User: What surface does this antibody Fv cover on its target, a bacterial DUF3846 domain-containing protein?

Target sequence: MKVIYIEGNDSEPVVKDIKGDLAELQSLVGGYIQVIYYHDVAIVCNEDGKFLELKPNRLIIDRDRNLYDIICGPMLVTSQIEDGSLTEEQIEKWKYVFS

Starting design: VH: QVQLVQSGAEVKKPGASVKVSCKASGYTFTNDPMHWVRQAPGQGLEWMGNIKASNGDTNYAEKFKNRVTMTRDTSISTAYMELSRLRSDDTAVYYCARFKDSRGGTYWGQGTLVTVSS VL: DIVMTQSPLSLPVTPGEPASISCRSSQNNPYLQLLAVFEWYLQKPGQSPQLLIYKVSNRASGVPDRFSGSGSGTDFTLKISRVEAEDVGVYYCFQYLLGLVTFGQGTKVEIK

This is the structural model for those sequences.
């Protein structure tokens, strides 16, 4: 499945082709995962990133441009459709949004 | 199964010190900080501080930072809280806790009653 | 210093009726509010505290669906849609931010 991987705040989004099983997702984020649904994507990140004081990575804003959340530690952007694989349109959009 | 098992109740005189232990099992001890929280009789929960089990770094509540020492022994998965220069208002139940932001990851020890009386 | 302020501090309830507890954080910086972790704990008589709600609105394992949490920023609410006798105890809100934990004063829920 094709996803976007963002290691840290000063990292550019990178497209990765992954298997997408739980073990791989947990390895990429460095712990147990949580899923945050955001527009047409699902963001995968460490479920305890704030308790573990992982470095802030990306700010999430709502449709009214208010601060909604902050993602701490490495994160993945996946699709909300069937296998979680991003479409080419989603890749273009979300690489730009999280650049 | 995660368990946090604390040392038994203690009776101390004013001016003494107490050291409470908390043995962790059922998870990798070094992955999570250990927190200490106390509760005086009939009162609310009061956070005392934490220790990062991996490296021993501590954060202490301002009220306690001159009297509390938190340590750990990773070889036996055990955290310790020592409170010095005890006074009667230190009489409380002392808890260790592992906090997780997940549906089933937070655990508290059974509590240790420390009584300070002359 | 961060203060978590609960209201009410005492809540006598009739079984079967709803109950509501509010908690306000003194942290007014919007960025730090996003870094904060917010939870609710229940301490039943004679027991250690137990996690009730995590991440503002998620029920912990084994928590009945009559409990719900909501809120954002500085203002958070715990609701019990129909109070049962087993719900008596002291409810605490909880915030973790940048290595520091703060509990609210507690709300004692009792049957009337």
């Amino acid at each position: 499945m094709k996803v976007i991987y963002i290691e840290g705040n000063d990292s550019e989004p990178v497209v990765k082709d992954i298997k997408g099983d739980l073990a791989e997702l947990q390895s990429l984020v460095g712990g147990y995962i949580q899923v945050i649904y955001y527009h047409d994507v699902a963001i995968v990140c460490n479920e305890d990133g704030k308790f573990l004081e992982l470095k802030p990575n990306r700010l999430i804003i709502d449709r009214d441009r208010n601060l909604y959340d902050i993602i701490c530690g490495p994160m993945l952007v996946t699709s909300q459709i069937e296998d979680g694989s991003l479409t080419e349109e989603q890749i273009e959009k979300w690489k730009y949004v999280f650049s | 199964q995660v368990q946090l098992v604390q040392s038994g109740a203690e009776v101390k005189k004013p001016g003494a010190s107490v050291k409470v232990s908390c043995k962790a099992s059922g998870y990798t001890f070094t992955n999570d900080p250990m927190h200490w929280v106390r509760q005086a009789p009939g009162q609310g929960l009061e956070w005392m501080g934490n220790i990062k089990a991996s490296n021993g770094d501590t954060n202490y509540a301002e009220k306690f930072k001159n009297r509390v020492t938190m340590t750990r022994d990773t070889s036996i998965s055990t955290a310790y809280m020592e409170l010095s220069r005890l006074r009667s208002d230190d009489t409380a139940v002392y808890y260790c806790a592992r906090f997780k932001d997940s549906r089933g990851g937070t655990y508290w020890g059974q509590g240790t009653l420390v009584t300070v009386s002359s | 210093d961060i203060v978590m302020t609960q209201s009410p501090l005492s809540l006598p309830v009739t079984p079967g009726e709803p109950a509501s507890i509010s908690c306000r954080s003194s942290q007014n910086n919007p960025y730090l509010q996003l870094l904060a972790v917010f939870e609710w704990y229940l301490q039943k008589p004679g027991q250690s505290p137990q996690l009730l709600i995590y991440k503002v609105s998620n029920r912990a394992s084994g928590v009945p669906d009559r409990f719900s949490g909501s809120g954002s920023g500085t203002d958070f609410t715990l609701k019990i849609s129909r109070v049962e006798a087993e719900d008596v105890g002291v409810y605490y809100c909880f915030q973790y931010l940048l290595g520091l934990v703060t509990f609210g004063q507690g709300t004692k829920v009792e049957i009337k």

Advisor: It covers a helical stretch containing Lys50 and Phe51, flanked by the acidic loop residues Glu47, Asp48 and Glu53. It also reaches a neighbouring patch formed by Leu59 and residues 67 to 70. All structures and binding outcomes here come from prediction, not measurement.

Numbering runs sequentially along each chain. Binder residues are marked VH or VL, and unmarked residues are the target's. The starting design is the first running best.

User: VL Leu34 lies against residues 67 to 70, and its backbone hydrogen-bonds to Lys50. VL Lys55 bonds to the Glu47 backbone, and the VL Gly99 backbone to Glu53. Does combining VL Leu34Ile, Lys55Gly and Gly99Ile favour binding or disfavour it?

Advisor: It strongly disfavours predicted binding. No reliable pose emerges, and with three contact sites changed together, the blame cannot be assigned.

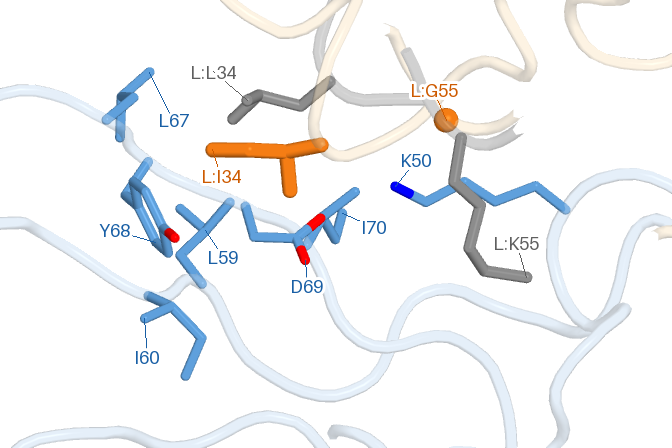
VL Leu34Ile and Lys55Gly on the earlier pose near Lys50 and residues 67 to 70, with old side chains gray, new ones orange and target residues blue. Throughout, dashed lines are the polar contacts of just the one model drawn; the discussion ignores those that don't recur across predictions.

User: In CDR-H3, VH Asp101 touches Phe51 and makes a backbone hydrogen bond to Asp48. Verdict on VH Asp101Leu?

Advisor: Detrimental, by prediction. The backbone bond survives, but the Phe51 contact goes. Leucine's branched shape may suit that ring poorly, so hydrophobicity alone seems insufficient here.

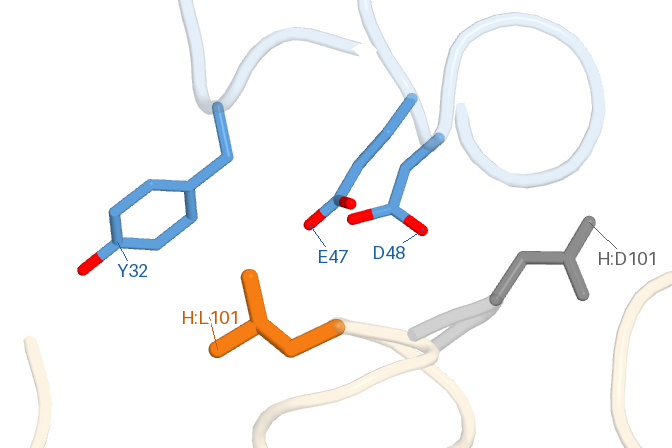
VH Asp101Leu near Tyr32, Glu47 and Asp48, with the old binder overlaid on the new pose.

User: VH Lys100 rests against Asp48 and forms a salt bridge with it. In the computational model, does VH Lys100Phe tighten or loosen the complex?

Advisor: It loosens the modelled complex. The phenylalanine only grazes Asp48 and Phe51. VH Ser102 gains a hydrogen bond to Asp48, while VL Tyr31 trades Leu59 and Ile70 for Leu67, and VL Leu34 leaves Tyr68. Losing the charge pair probably outweighs the gains.

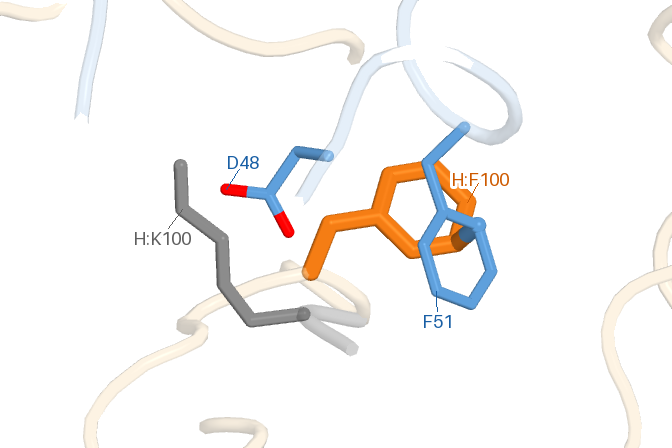
VH Lys100Phe beside Asp48 and Phe51.

User: VL Gly99, in CDR-L3, bonds to Glu53 through its backbone. Does VL Gly99Glu sacrifice binding strength?

Advisor: Yes, a great deal of predicted strength, and the binder cannot be placed with confidence. A carboxylate beside Glu53 could be repelled, or the loop may need glycine's small size and backbone freedom.

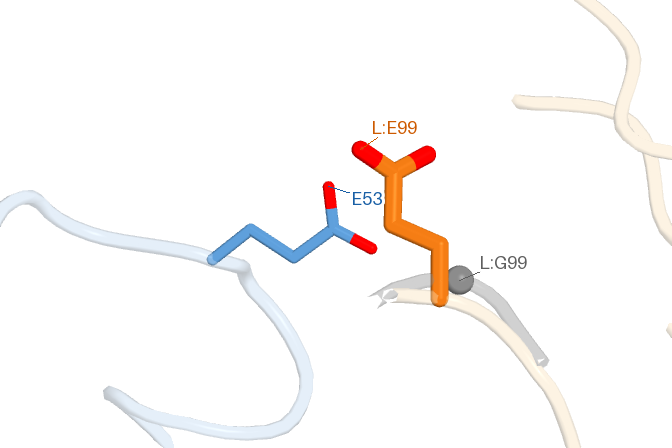
VL Gly99Glu near Glu53, overlaid on the earlier pose.

User: VH Ser102 only brushes Glu47. Does VH Ser102Ile favour binding or disfavour it?

Advisor: It heavily disfavours binding in the prediction, leaving no dependable pose. So light a contact does not explain this, though a bulky, nonpolar side chain may crowd the acidic loop.

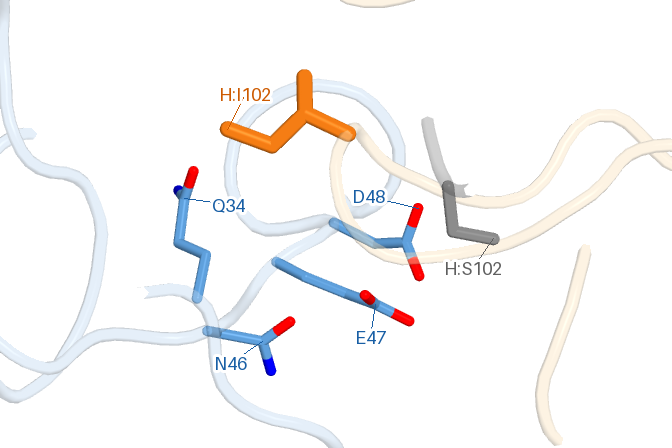
VH Ser102Ile on the earlier pose near Gln34, Asn46, Glu47 and Asp48.

User: VL Leu34 meets Lys50 and residues 67 to 70, VL Val37 sits against Lys50 and Phe51, and VL Gly99 bonds to Glu53. Verdict on VL Leu34Phe, Val37Asp and Gly99Lys together?

Advisor: Severely detrimental, as modelled, with no convincing complex. Burying an aspartate beside Phe51 could be costly, but no substitution is isolated. All the variants so far that replace VL Gly99 fare badly, whether the newcomer is nonpolar, acidic or basic.

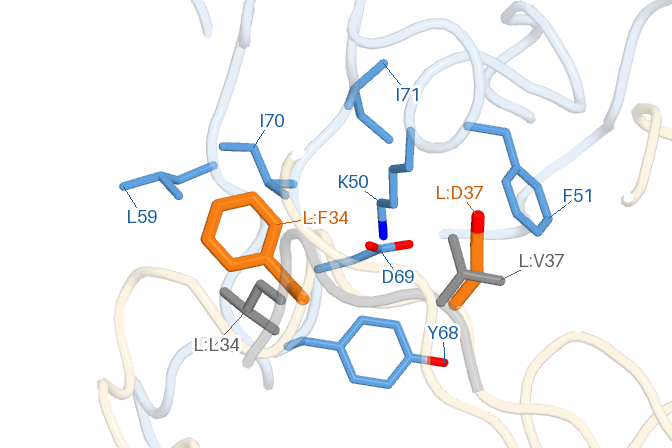
VL Leu34Phe and Val37Asp on the earlier pose near Lys50, Phe51 and Ile70.

User: VH Phe99 contacts Phe51, VH Lys100 pairs with Asp48, and VL Leu34 covers residues 67 to 70. Do VH Phe99Leu, VH Lys100Ile and VL Leu34Arg tighten or loosen the modelled complex?

Advisor: They are predicted to loosen it greatly, and no pose is trustworthy. The variant removes an aromatic partner and a salt bridge while putting charge on a largely nonpolar patch. Any of these could contribute.

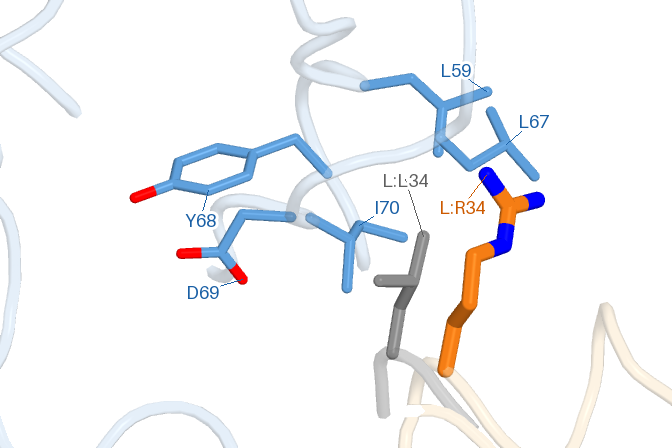
VL Leu34Arg on the earlier pose near Leu59 and residues 67 to 70.

User: VL Phe94 also lies against Phe51. Does VL Phe94Tyr sacrifice binding strength?

Advisor: Yes, predicted strength falls. The ring still meets Phe51, and VH Arg103 even gains a salt bridge with Glu47, so the contacts do not account for the loss. Perhaps the added hydroxyl is awkward to bury.

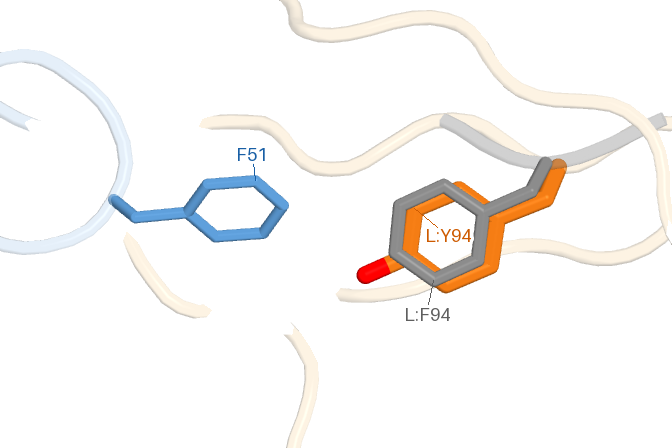
VL Phe94Tyr beside Phe51.

User: VH Lys100 and VH Asp101 both engage Asp48, the latter also touching Phe51, while VL Val37 meets Lys50 and Phe51. Do VH Lys100Gly, VH Asp101Gly and VL Val37Thr favour binding or disfavour it?

Advisor: They sharply disfavour predicted binding, and the pose becomes uncertain. Adjacent glycines remove side-chain contacts and may make CDR-H3 floppy, although their effect cannot be separated from the threonine's.

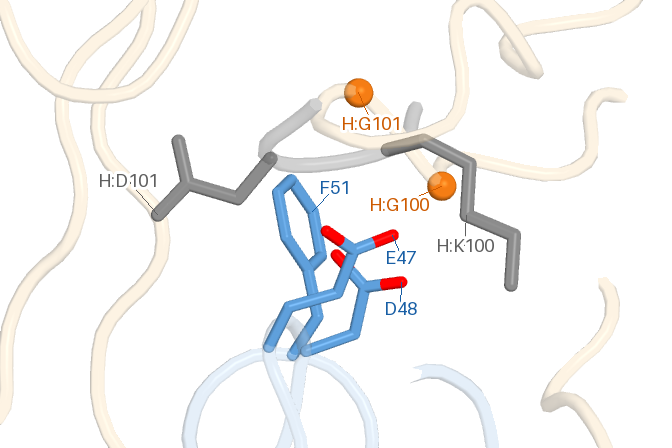
VH Lys100Gly and Asp101Gly near Glu47, Asp48 and Phe51.

User: In CDR-L1, VL Tyr31 rests on Leu59 and Ile70. Verdict on VL Tyr31Ala?

Advisor: Detrimental in the model. Alanine keeps no consistent contact with the target, presumably because a methyl group cannot reach the hydrophobic pair that the ring covers.

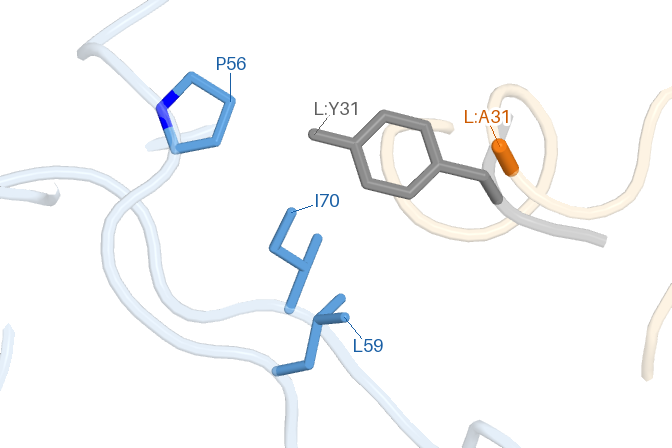
VL Tyr31Ala near Pro56, Leu59 and Ile70.

User: VL Leu34 has its side chain against residues 67 to 70 and its backbone bonded to Lys50. Does VL Leu34Ser alone tighten or loosen the modelled complex?

Advisor: It loosens the computed complex drastically, with no credible pose left. Serine probably offers too little nonpolar surface for Leu67 and Ile70.

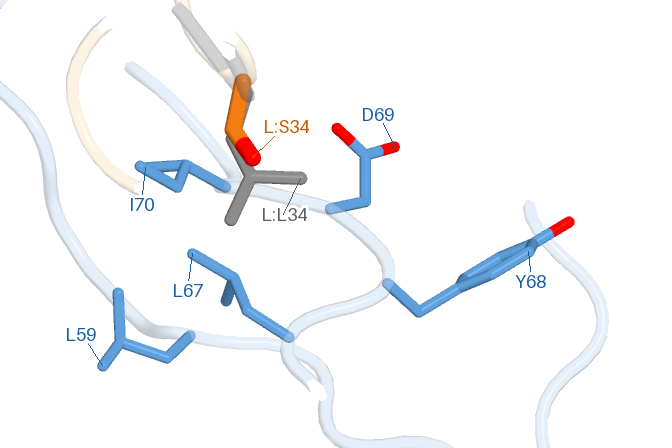
VL Leu34Ser near Leu59 and residues 67 to 70.

User: Starting from that same leucine and its contacts, does VL Leu34Gln sacrifice binding strength?

Advisor: Yes, predicted strength drops, though less than with serine. Glutamine keeps the backbone bond to Lys50 and contact with Tyr68 and Asp69, but loses Leu67 and Ile70. Its polar amide is likely a poor match for those aliphatic side chains.

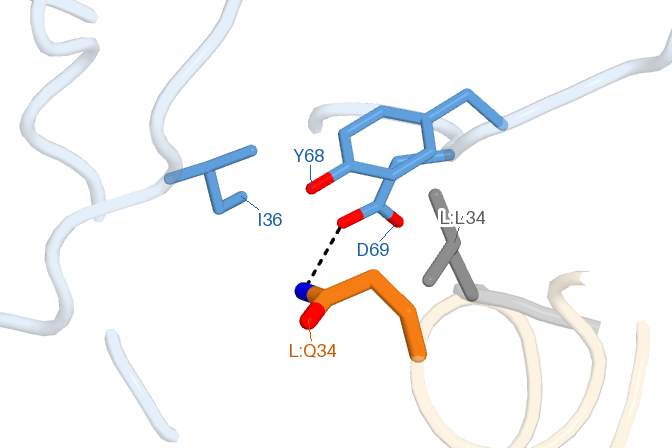
VL Leu34Gln near Ile36, Tyr68 and Asp69, with the old binder overlaid on the new pose.

User: Back to VH Asp101, with its Phe51 contact and backbone bond to Asp48. Does VH Asp101Tyr favour binding or disfavour it?

Advisor: It favours predicted binding, and this variant becomes the running best. Tyrosine keeps both interactions and also lies against Glu47. Next door, VH Ser102 now touches Tyr32 and hydrogen-bonds to Asp48 through both backbone and side chain. Leucine also removes the negative charge without helping, so the benefit probably depends on the broad ring spanning Glu47 and Phe51.

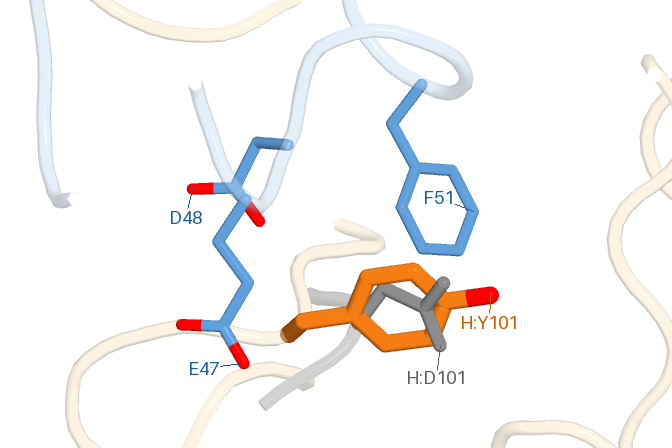
VH Asp101Tyr beside Glu47, Asp48 and Phe51.

User: VL Tyr96 leans on Phe51 and hydrogen-bonds to its backbone and to Glu53. Verdict on VL Tyr96Phe?

Advisor: Beneficial, by prediction, so it joins VH Tyr101 in the running best. Both hydrogen bonds go, but the ring now nestles against Lys50, Phe51 and Glu53. That closer fit may be worth more than the bonds, which must repay the cost of stripping water from a hydroxyl.

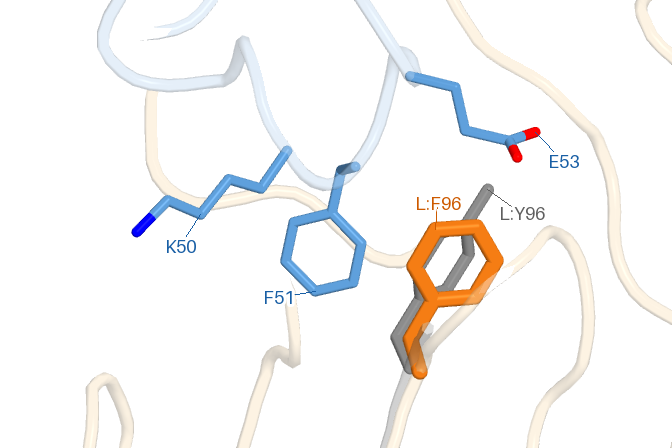
VL Tyr96Phe beside Lys50, Phe51 and Glu53.

User: In the running best, VH Arg103 touches and hydrogen-bonds to Tyr32. VL Leu34 contacts Leu67, Asp69 and Ile70 and bonds to Lys50, while VL Phe38 has no persistent target contact. Do VH Arg103Ala, VL Leu34Thr and VL Phe38Tyr tighten or loosen the modelled complex?

Advisor: They are predicted to tighten it, and all three enter the running best. Alanine still touches Tyr32 without the hydrogen bond, threonine keeps leucine's contacts, and the new tyrosine makes no lasting contact. VH Asn59 gains a hydrogen bond to Glu53. Threonine's methyl group may preserve packing that serine cannot, but the background differs and no single substitution can take the credit.

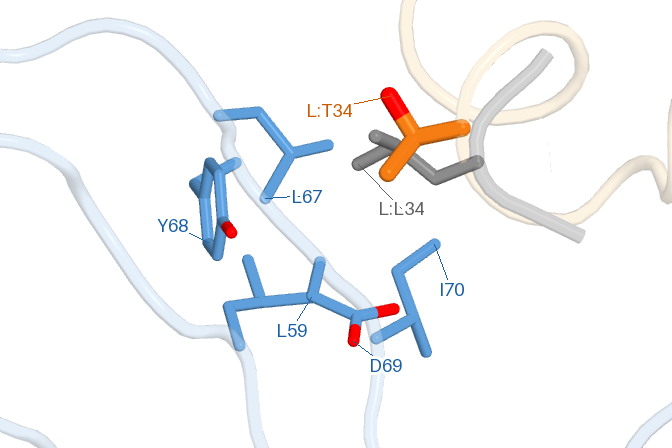
VL Leu34Thr near Leu59 and residues 67 to 70.

User: VH Phe99, VH Tyr101 and VL Phe96 all touch Phe51. The tyrosine also engages Glu47 and Asp48, and VL Phe96 meets Lys50 and Glu53. Do VH Phe99Trp, VH Tyr101Asp and VL Phe96Trp sacrifice binding strength?

Advisor: Yes, much predicted strength is lost, along with any well-defined pose. Restoring aspartate undoes an earlier gain, and two tryptophans may overfill the space around Phe51. Their separate effects are unknown.

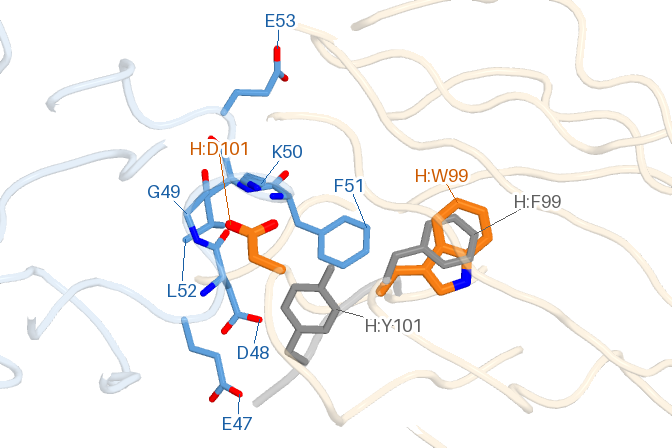
VH Tyr101Asp and Phe99Trp on the earlier pose near residues 47 to 53.

User: In CDR-H1, VH Pro33 only skims Phe51 and Leu52. Does VH Pro33Leu favour binding or disfavour it?

Advisor: It strongly disfavours binding in the model. Leucine makes only glancing contact with Phe51 and Glu53. VH Lys52 loses its salt bridge to Glu53, VH Asn59 loses its bond there too, and VL Phe96 leaves Lys50. New hydrogen bonds from the VH Ser102 backbone to Glu47 and from VL Lys55 to Gln34 do not compensate. The compact, rigid proline may let its neighbours close around Glu53.

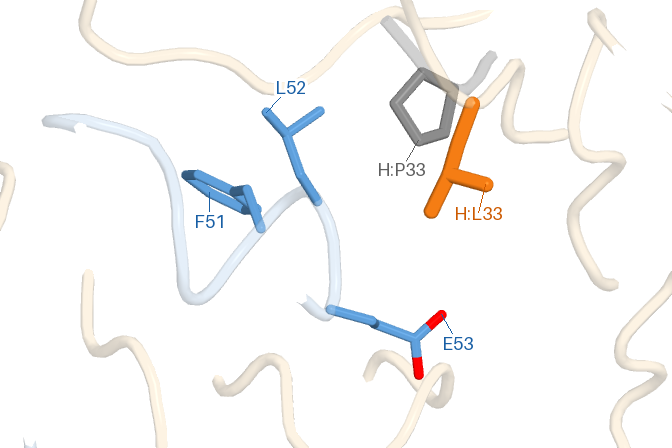
VH Pro33Leu beside Phe51, Leu52 and Glu53.

User: VH Ser102 touches Tyr32 and bonds to Asp48, VL Phe96 lies against Lys50, Phe51 and Glu53, and VL Leu98 brushes Glu53. Verdict on VH Ser102Lys, VL Phe96Tyr and VL Leu98Lys?

Advisor: Highly detrimental, as computed. VH Lys102 gives up serine's contacts and just grazes Glu47, while VL Lys98 hardly reaches Glu53. VL Tyr96 resumes its earlier hydrogen bonds but leaves Lys50. VL Lys55 gains a bond to Gln34, and VH Asn59 loses its bond to Glu53. The causes are entangled, but neither added lysine forms a salt bridge, suggesting that positive charge needs precise placement.

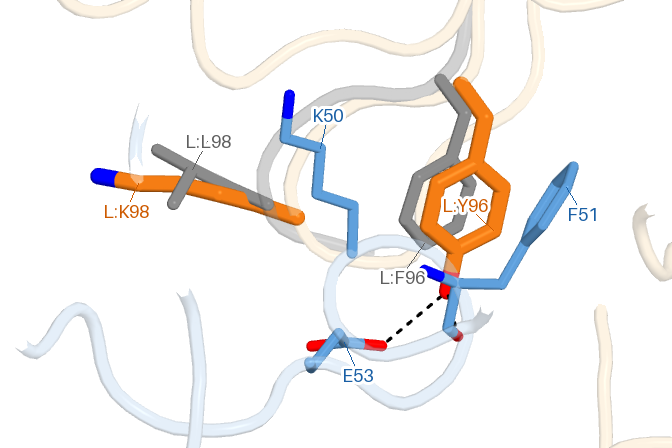
VL Phe96Tyr and Leu98Lys near Lys50, Phe51 and Glu53.

User: Which design comes out best overall?

Advisor: The one carrying VH Asp101Tyr and Arg103Ala with VL Leu34Thr, Phe38Tyr and Tyr96Phe. Its predicted binding is far better than the starting design's, and its interface is modelled with confidence.

Final design: VH: QVQLVQSGAEVKKPGASVKVSCKASGYTFTNDPMHWVRQAPGQGLEWMGNIKASNGDTNYAEKFKNRVTMTRDTSISTAYMELSRLRSDDTAVYYCARFKYSAGGTYWGQGTLVTVSS VL: DIVMTQSPLSLPVTPGEPASISCRSSQNNPYLQTLAVYEWYLQKPGQSPQLLIYKVSNRASGVPDRFSGSGSGTDFTLKISRVEAEDVGVYYCFQFLLGLVTFGQGTKVEIK

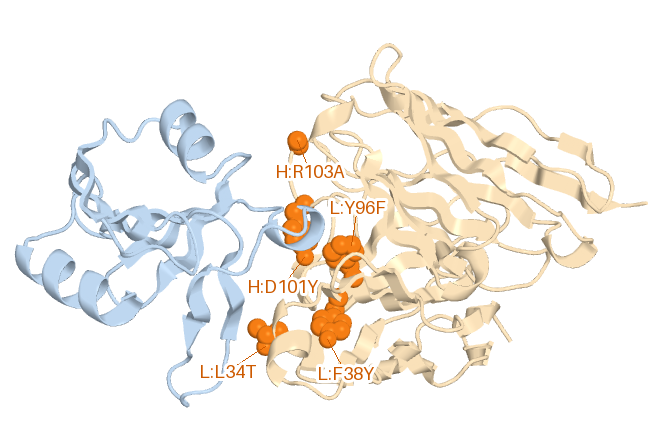
The whole final complex, with the target pale blue, the binder pale orange and the side chains that differ from the start as orange spheres.

User: What does this target want from a binder?

Advisor: The predictions favour a snug, mostly aromatic pocket around Phe51, made of phenylalanines at VH 99, VL 94 and VL 96, tyrosine at VH 101, and VL Val37. Phenylalanine beats tyrosine at both VL positions.

At the acidic rim, they favour well-placed polar partners: VH Lys100 and VH Ser102 for Asp48, VH Lys52 and VH Asn59 for Glu53, and VL Lys55 for Glu47. The neighbouring hydrophobic patch suits VL Tyr31, VL Leu35 and some nonpolar surface at VL 34, supplied by leucine or, in the final combination, threonine.

The predictions argue against serine or glutamine at VL 34, trimming the ring from VL 31, and giving up the VH Lys100 salt bridge. They also favour leaving VL Gly99, VH Ser102 and VH Pro33 alone, since every variant with a larger residue at any of them fares much worse.